# Shaping a minibinder for a CARDB domain-containing protein

The target is a CARDB domain-containing protein from Pseudomonadota, possibly a single domain of it.

Target sequence: MASGTLGQADLAATTNTAVYTVPAGKVASFNVNVLNRTTSNVTVRMAISATSSPTNSEFLEYEATVPANGVMERTGLVASAGKNLVIYASSTGVSVNVFGFEE

Starting binder, 64 residues: SMREKLIKMADGMIETAEKQPFNKKLYEALLRQFENMFERFGDEADKDVLEDFERRLEEVLKKN

The site lies mostly on the target's strands, where nonpolar Leu35, Val71, Phe99 and Phe101 mix with polar Asn31, Asn33, Glu73 and Asn97. The binder meets it with its first two helices and the loop between them.

All structures and outcomes here are computed, and none has been checked by experiment. Each step edits the baseline, meaning the best binder so far.

## The loop beside the target's Leu35

What does Q20I do in the loop after helix 1? It leaves predicted binding essentially unchanged. The binder's Gln20 rests on the target's Leu35 and hydrogen-bonds to Ser95, whereas isoleucine loses that bond and only grazes Leu35 and Asn97. The baseline keeps glutamine.

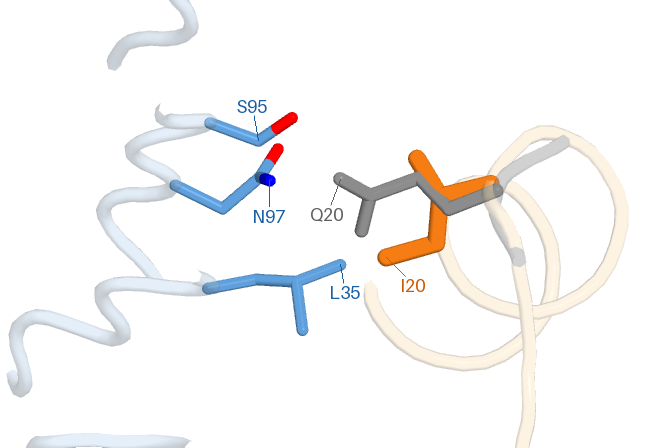
Q20I, with the old side chain in gray, the new one in orange and the target's Leu35, Ser95 and Asn97 in blue. Throughout, dashed lines are the polar contacts of just the one model drawn; the discussion ignores those that don't recur across predictions.

And Q20F at the same position? This ranks better and becomes the baseline. Phenylalanine also gives up the hydrogen bond, but lies against both Leu35 and Arg37 of the target, while the binder's Lys5 gains contact with the target's Ser3. A broad ring may cover this patch better than a short, branched chain.

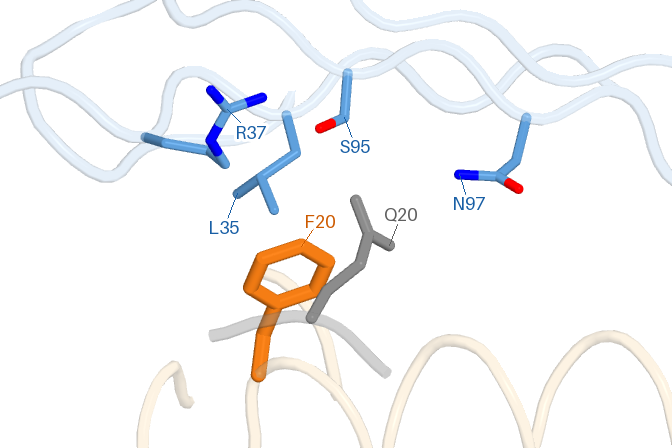
Q20F beside the target's Leu35, Arg37, Ser95 and Asn97.

## Helix 2 and its surroundings

How does the binder take M9L, A29V, Q33R and R40L together? It ranks far worse, with no reliable placement on the target. In the baseline, Met9 contacts the target's Phe99 and Gly100, Ala29 its Val71 and Arg40 its Gly76, while Gln33 hydrogen-bonds with the target's Asn31, Asn33 and Glu73. A longer arginine may disrupt that network, though any of the edits could contribute.

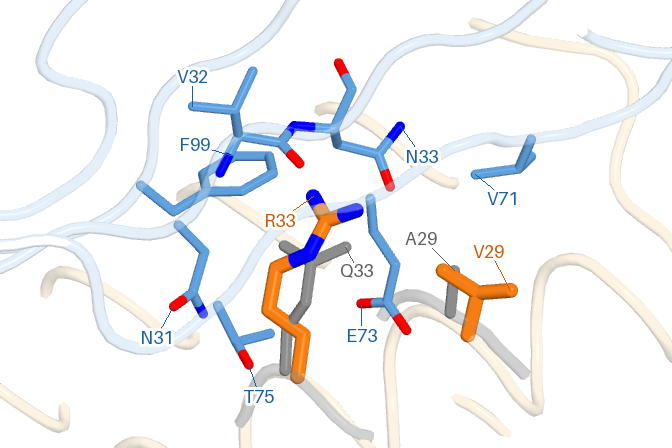
Q33R and A29V, overlaid on the earlier pose, near the target's Asn31, Asn33, Val71 and Glu73.

What follows from R32Q and N36Y in helix 2? The ranking holds about level, and neither is kept. Position 32 loses its salt bridge to the target's Glu73, while Tyr36 settles against the target's Thr75 and Gly76, a loop that asparagine hardly reaches. The gain may offset the loss.

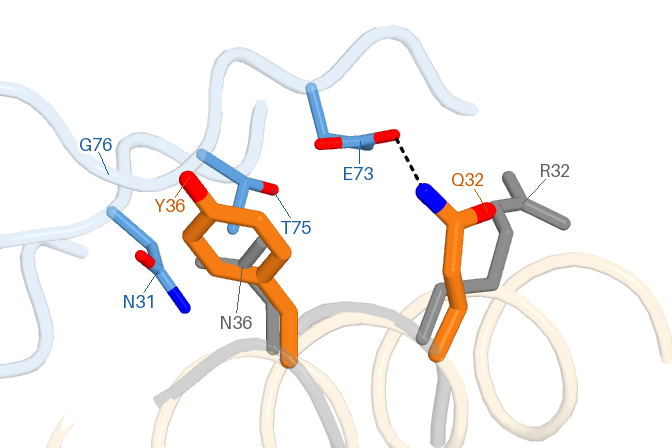
N36Y and R32Q with the target's Glu73, Thr75 and Gly76.

Suppose K8R in helix 1 accompanies F41I in helix 2? Predicted binding is sharply reduced, and no dependable bound arrangement emerges. The baseline's Lys8 touches the target's Ser3, and its Phe41 meets the target's Ser29 and Phe101. Both edits preserve general character, one basic and one nonpolar, so the contacts offer no clear explanation.

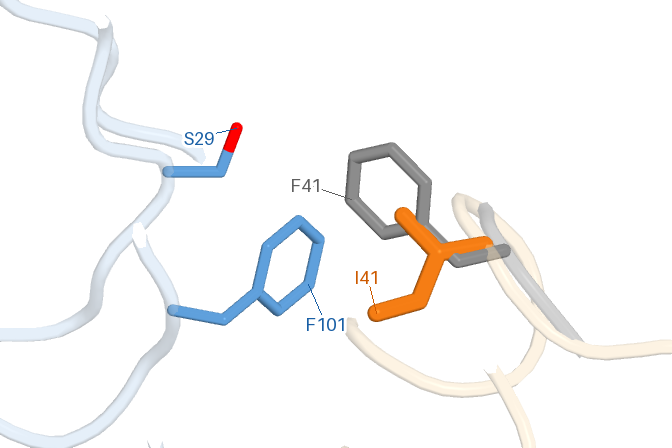
F41I, placed on the earlier pose, beside the target's Ser29 and Phe101.

How about F20M with F41V? The modelled interaction is about as strong as before, and the baseline stays. Met20 only skims the target's Asn33, Leu35 and Asn97, but Val41 still reaches its Phe101, and the binder's Gly12 and Thr16 gain hydrogen bonds to the target's Thr5. A ring at position 41 thus appears dispensable.

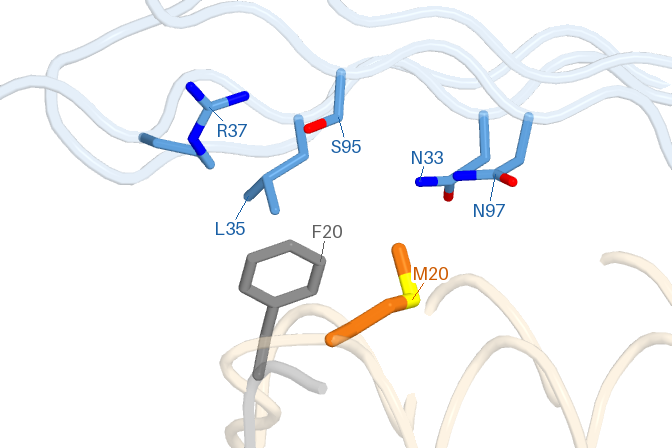
F20M among the target's Asn33, Leu35, Arg37 and Asn97.

Does A45S, in the loop after helix 2, change anything? It ranks about the same and is dropped. Neither alanine nor serine holds a lasting contact with the target, so the added hydroxyl has no evident partner there.

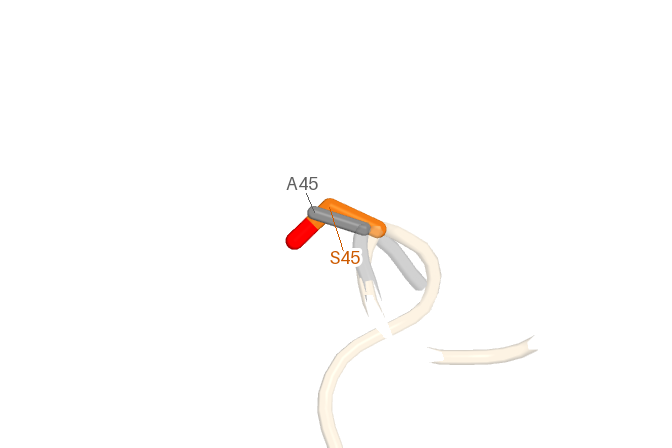
A45S, with no target residue near enough to show.

Where do K8G, A29R, L30I and Q33M lead? The modelled interaction gets much weaker, and the binder's position becomes uncertain. The edits alter side chains that meet the target's Ser3, Val71, Phe99 and polar cluster. Methionine cannot replace glutamine's hydrogen bonds to the target's Asn33 and Glu73, and arginine may crowd Val71, but neither effect is isolated.

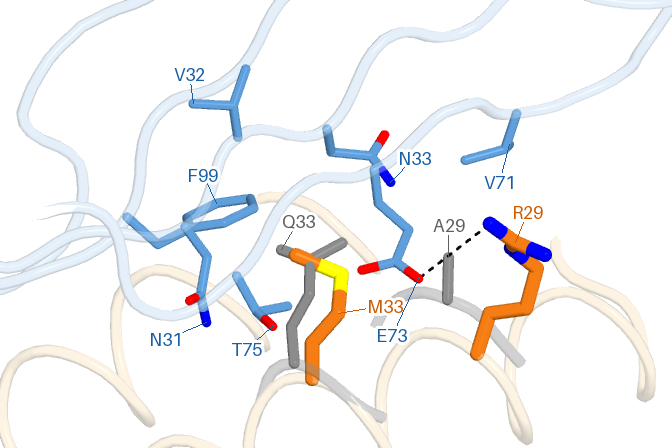
Q33M and A29R near the target's Asn31, Asn33, Val71 and Glu73.

## Helix 1 and the neighbouring face of helix 2

What comes of K8E with D46M? Predicted binding is improved, and both enter the baseline. Glu8 keeps the contact with the target's Ser3 and adds a hydrogen bond, for which a carboxylate is a good acceptor. Loop position 46 has no stable target contact either way, making Glu8 the likelier, though unproven, contributor.

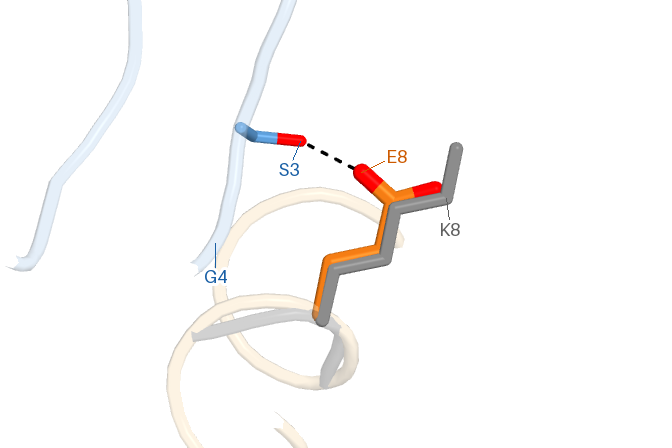
K8E next to the target's Ser3 and Gly4.

How do M2Y, K19I, L30N and F41K fare? They rank far worse, leaving no trustworthy model of the complex. In the baseline, Met2 and Phe41 lean on the target's Phe101 and Leu30 on its Phe99, while Lys19 just brushes its Gln8. Putting an amide and a charge against those aromatic rings plausibly spoils nonpolar packing.

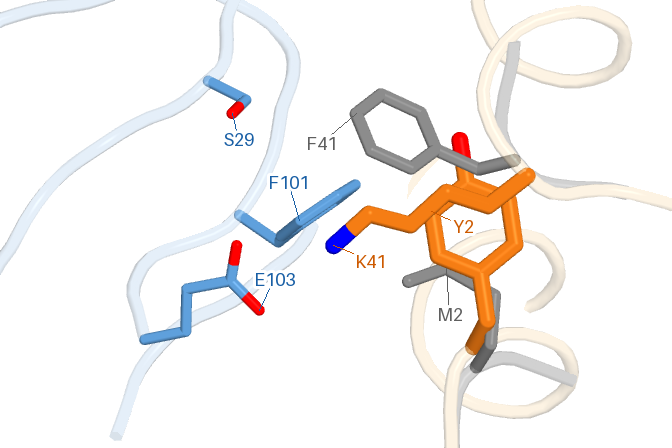
F41K and M2Y, superimposed on the earlier pose, around the target's Ser29, Phe101 and Glu103.

What if the edits are E8R, K19L, A29K and Q33E? Predicted binding falls steeply, and the binder cannot be placed with confidence. The glutamate that bonds to the target's Ser3 is gone, and a long lysine replaces the alanine at its Val71. The binder's Glu33 would also face the target's Glu73, where like charges may repel.

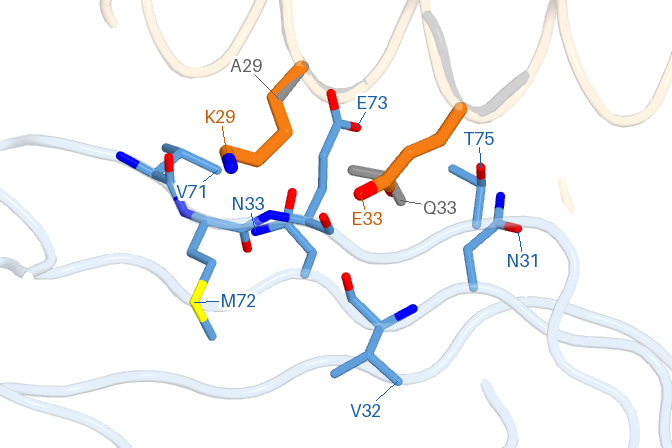
Q33E and A29K, set on the earlier pose, by the target's Asn33, Val71 and Glu73.

What is the effect of K5E, T16V, K19S and A29V? This step ranks far worse. Glu5 still meets the target's Ser3 and Phe101 and adds Met1, but Val16 cannot make threonine's hydrogen bond to the target's Asn97, and Ser19 makes no regular contact. Val29 now presses on the target's Glu73, against which the binder's Gln33 stops packing. The lost bond and local crowding are both possible causes.

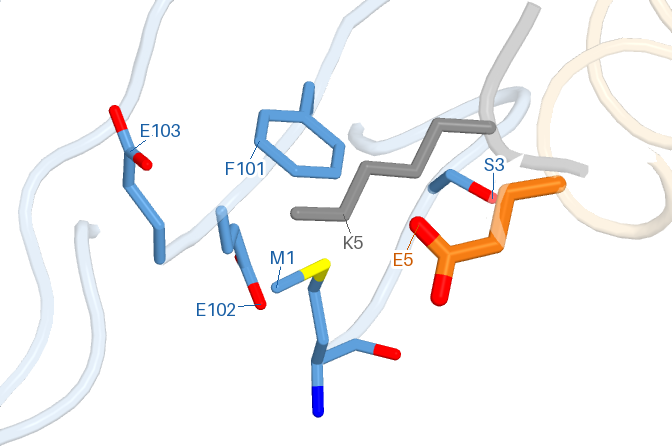
K5E with the target's Met1, Ser3, Phe101, Glu102 and Glu103.

And E4K, M9I, D43T and L61K? The modelled interaction gets stronger, and all four are carried forward. Only position 9 consistently touches the target, where isoleucine retains Gly100 but loses Phe99. The binder's Gln33 also loses its backbone hydrogen bond with the target's Asn31, so the contacts do not explain the gain.

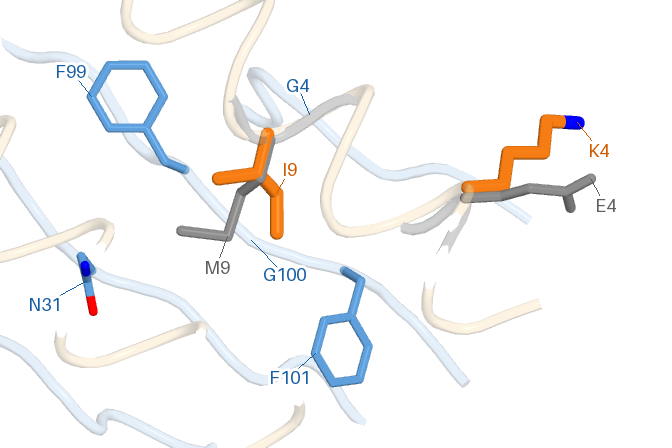
M9I and E4K, shown with the target's Gly4, Phe99, Gly100 and Phe101.

What does the charge reversal K19E do at the end of helix 1? Predicted binding is about unchanged, so lysine stays. It scarcely reaches the target's Gln8, and glutamate finds no lasting partner, suggesting that charge matters little here.

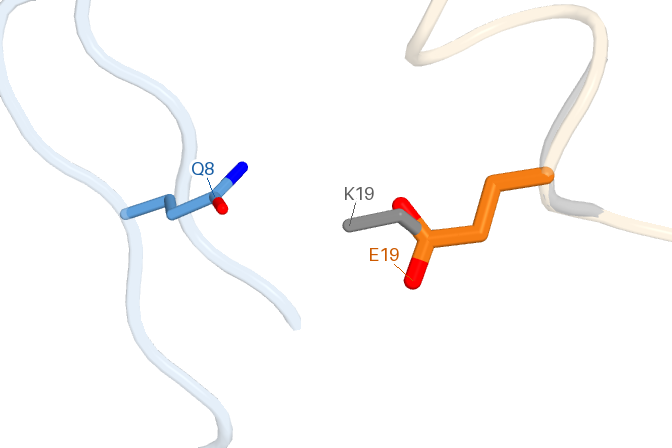
K19E near the target's Gln8.

## Around the target's Phe101, Val71 and Leu35

How does helix 2 respond to R40I and F41V? The design ranks level with the baseline, which is retained. Ile40 loses only a glancing contact with the target's Gly76, and Val41 takes over the packing against its Phe101. Valine again seems sufficient there.

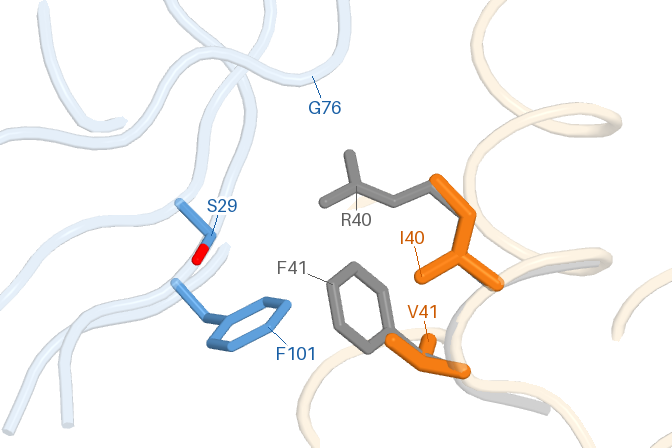
F41V and R40I beside the target's Ser29, Gly76 and Phe101.

What happens with A29P in the same helix? The modelled interaction hardly shifts, and alanine stays. Proline often strains a helix, yet here it sits on the target's Val71 as alanine does, and the binder's Asn23 and Leu26 gain contact with the target's Leu35. Its compact, nonpolar ring may suit the space.

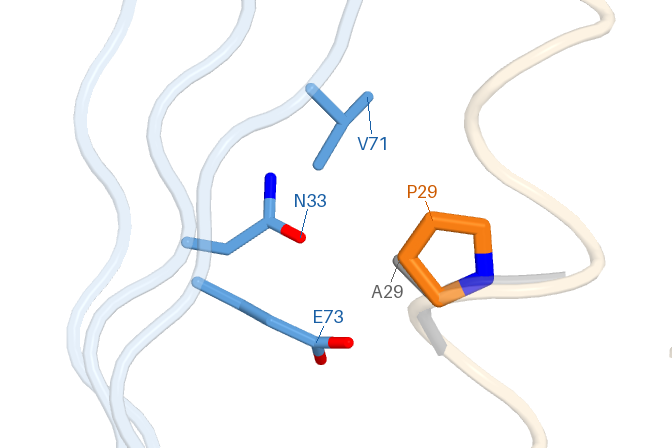
A29P facing the target's Asn33, Val71 and Glu73.

How does the pair L26A and A29S compare? It ranks far worse. Ser29 stays against the target's Val71 and adds hydrogen bonds to Asn33 and Glu73, but Ala26 only grazes the Val71 that leucine rests on. The likely lesson is that new hydrogen bonds need not repay lost nonpolar packing, although serine itself could also be costly.

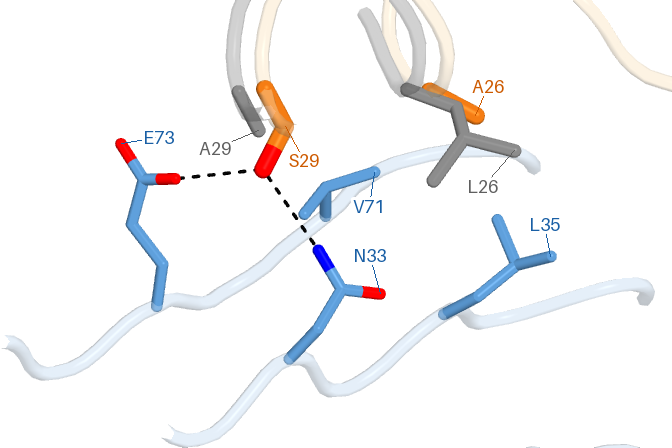
A29S and L26A with the target's Asn33, Leu35, Val71 and Glu73.

What about G12L in helix 1 with F41D? Predicted binding is greatly reduced. Leu12 gains packing against the target's Gly4 and Thr5, but Asp41 nearly loses its Phe101, and the binder's Thr16 no longer bonds to the target's Asn97. A charge beside the ring, added bulk displacing helix 1, or both may be responsible.

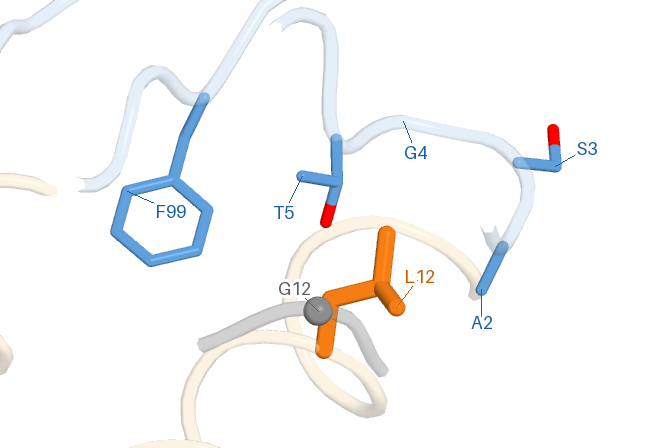
G12L by the target's Gly4, Thr5 and Phe99.

Where do E8K and F20Q, which restore two starting residues, leave the design? It ranks about the same, and the baseline stands. Lys8 touches the target's Ser3 without a hydrogen bond, and Gln20 keeps the target's Leu35 but not Arg37. Glu8 and Phe20 each arrive in an improving step, yet seem unnecessary in this background.

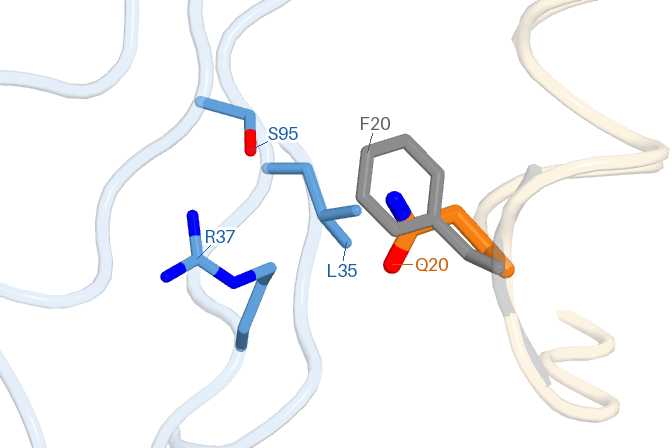
F20Q beside the target's Leu35, Arg37 and Ser95.

## The interface as a whole

The best design carries E4K, K8E, M9I, Q20F, D43T, D46M and L61K. It ranks far better than the start, and its interface is predicted with confidence.

Final sequence: SMRKKLIEIADGMIETAEKFPFNKKLYEALLRQFENMFERFGTEAMKDVLEDFERRLEEVKKKN

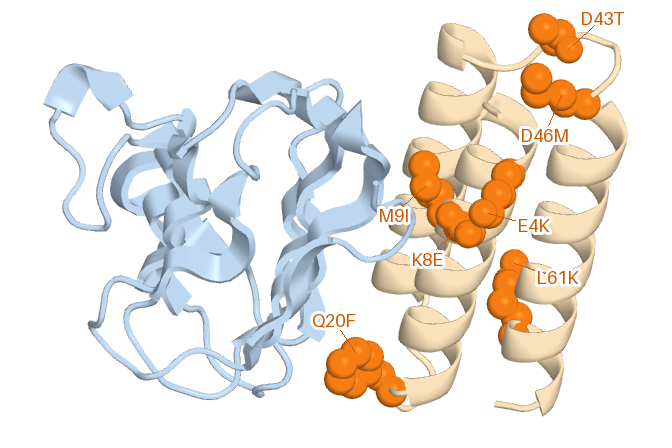
The final complex, with the target in pale blue, the binder in pale orange and side chains that differ from the start as orange spheres.

The predictions favor nonpolar cover for the target's nonpolar patches: the binder's Met2 and Phe41 on Phe101, its Met13 and Leu30 on Phe99, its Ile9 on Gly100, and its Leu26 and Ala29 on Val71. Position 29 does best small and nonpolar, as alanine or proline. Position 41 accepts phenylalanine or valine, although the variant containing isoleucine fares poorly.

Among this packing, the favored designs keep the binder's Gln33 hydrogen-bonded to the target's Asn33 and Glu73, and a threonine at position 16 near the target's Asn97. The binder's Glu8 at Ser3, Phe20 at Leu35 and Arg37, and Arg32 at Glu73 appear more replaceable.

The predictions argue against replacing the binder's Gln33, shrinking Leu26, putting a long charged side chain at 29, or placing polar or charged groups at 30 and 41 against the target's aromatic rings. Each of these cautions is inferred from edits made in combination.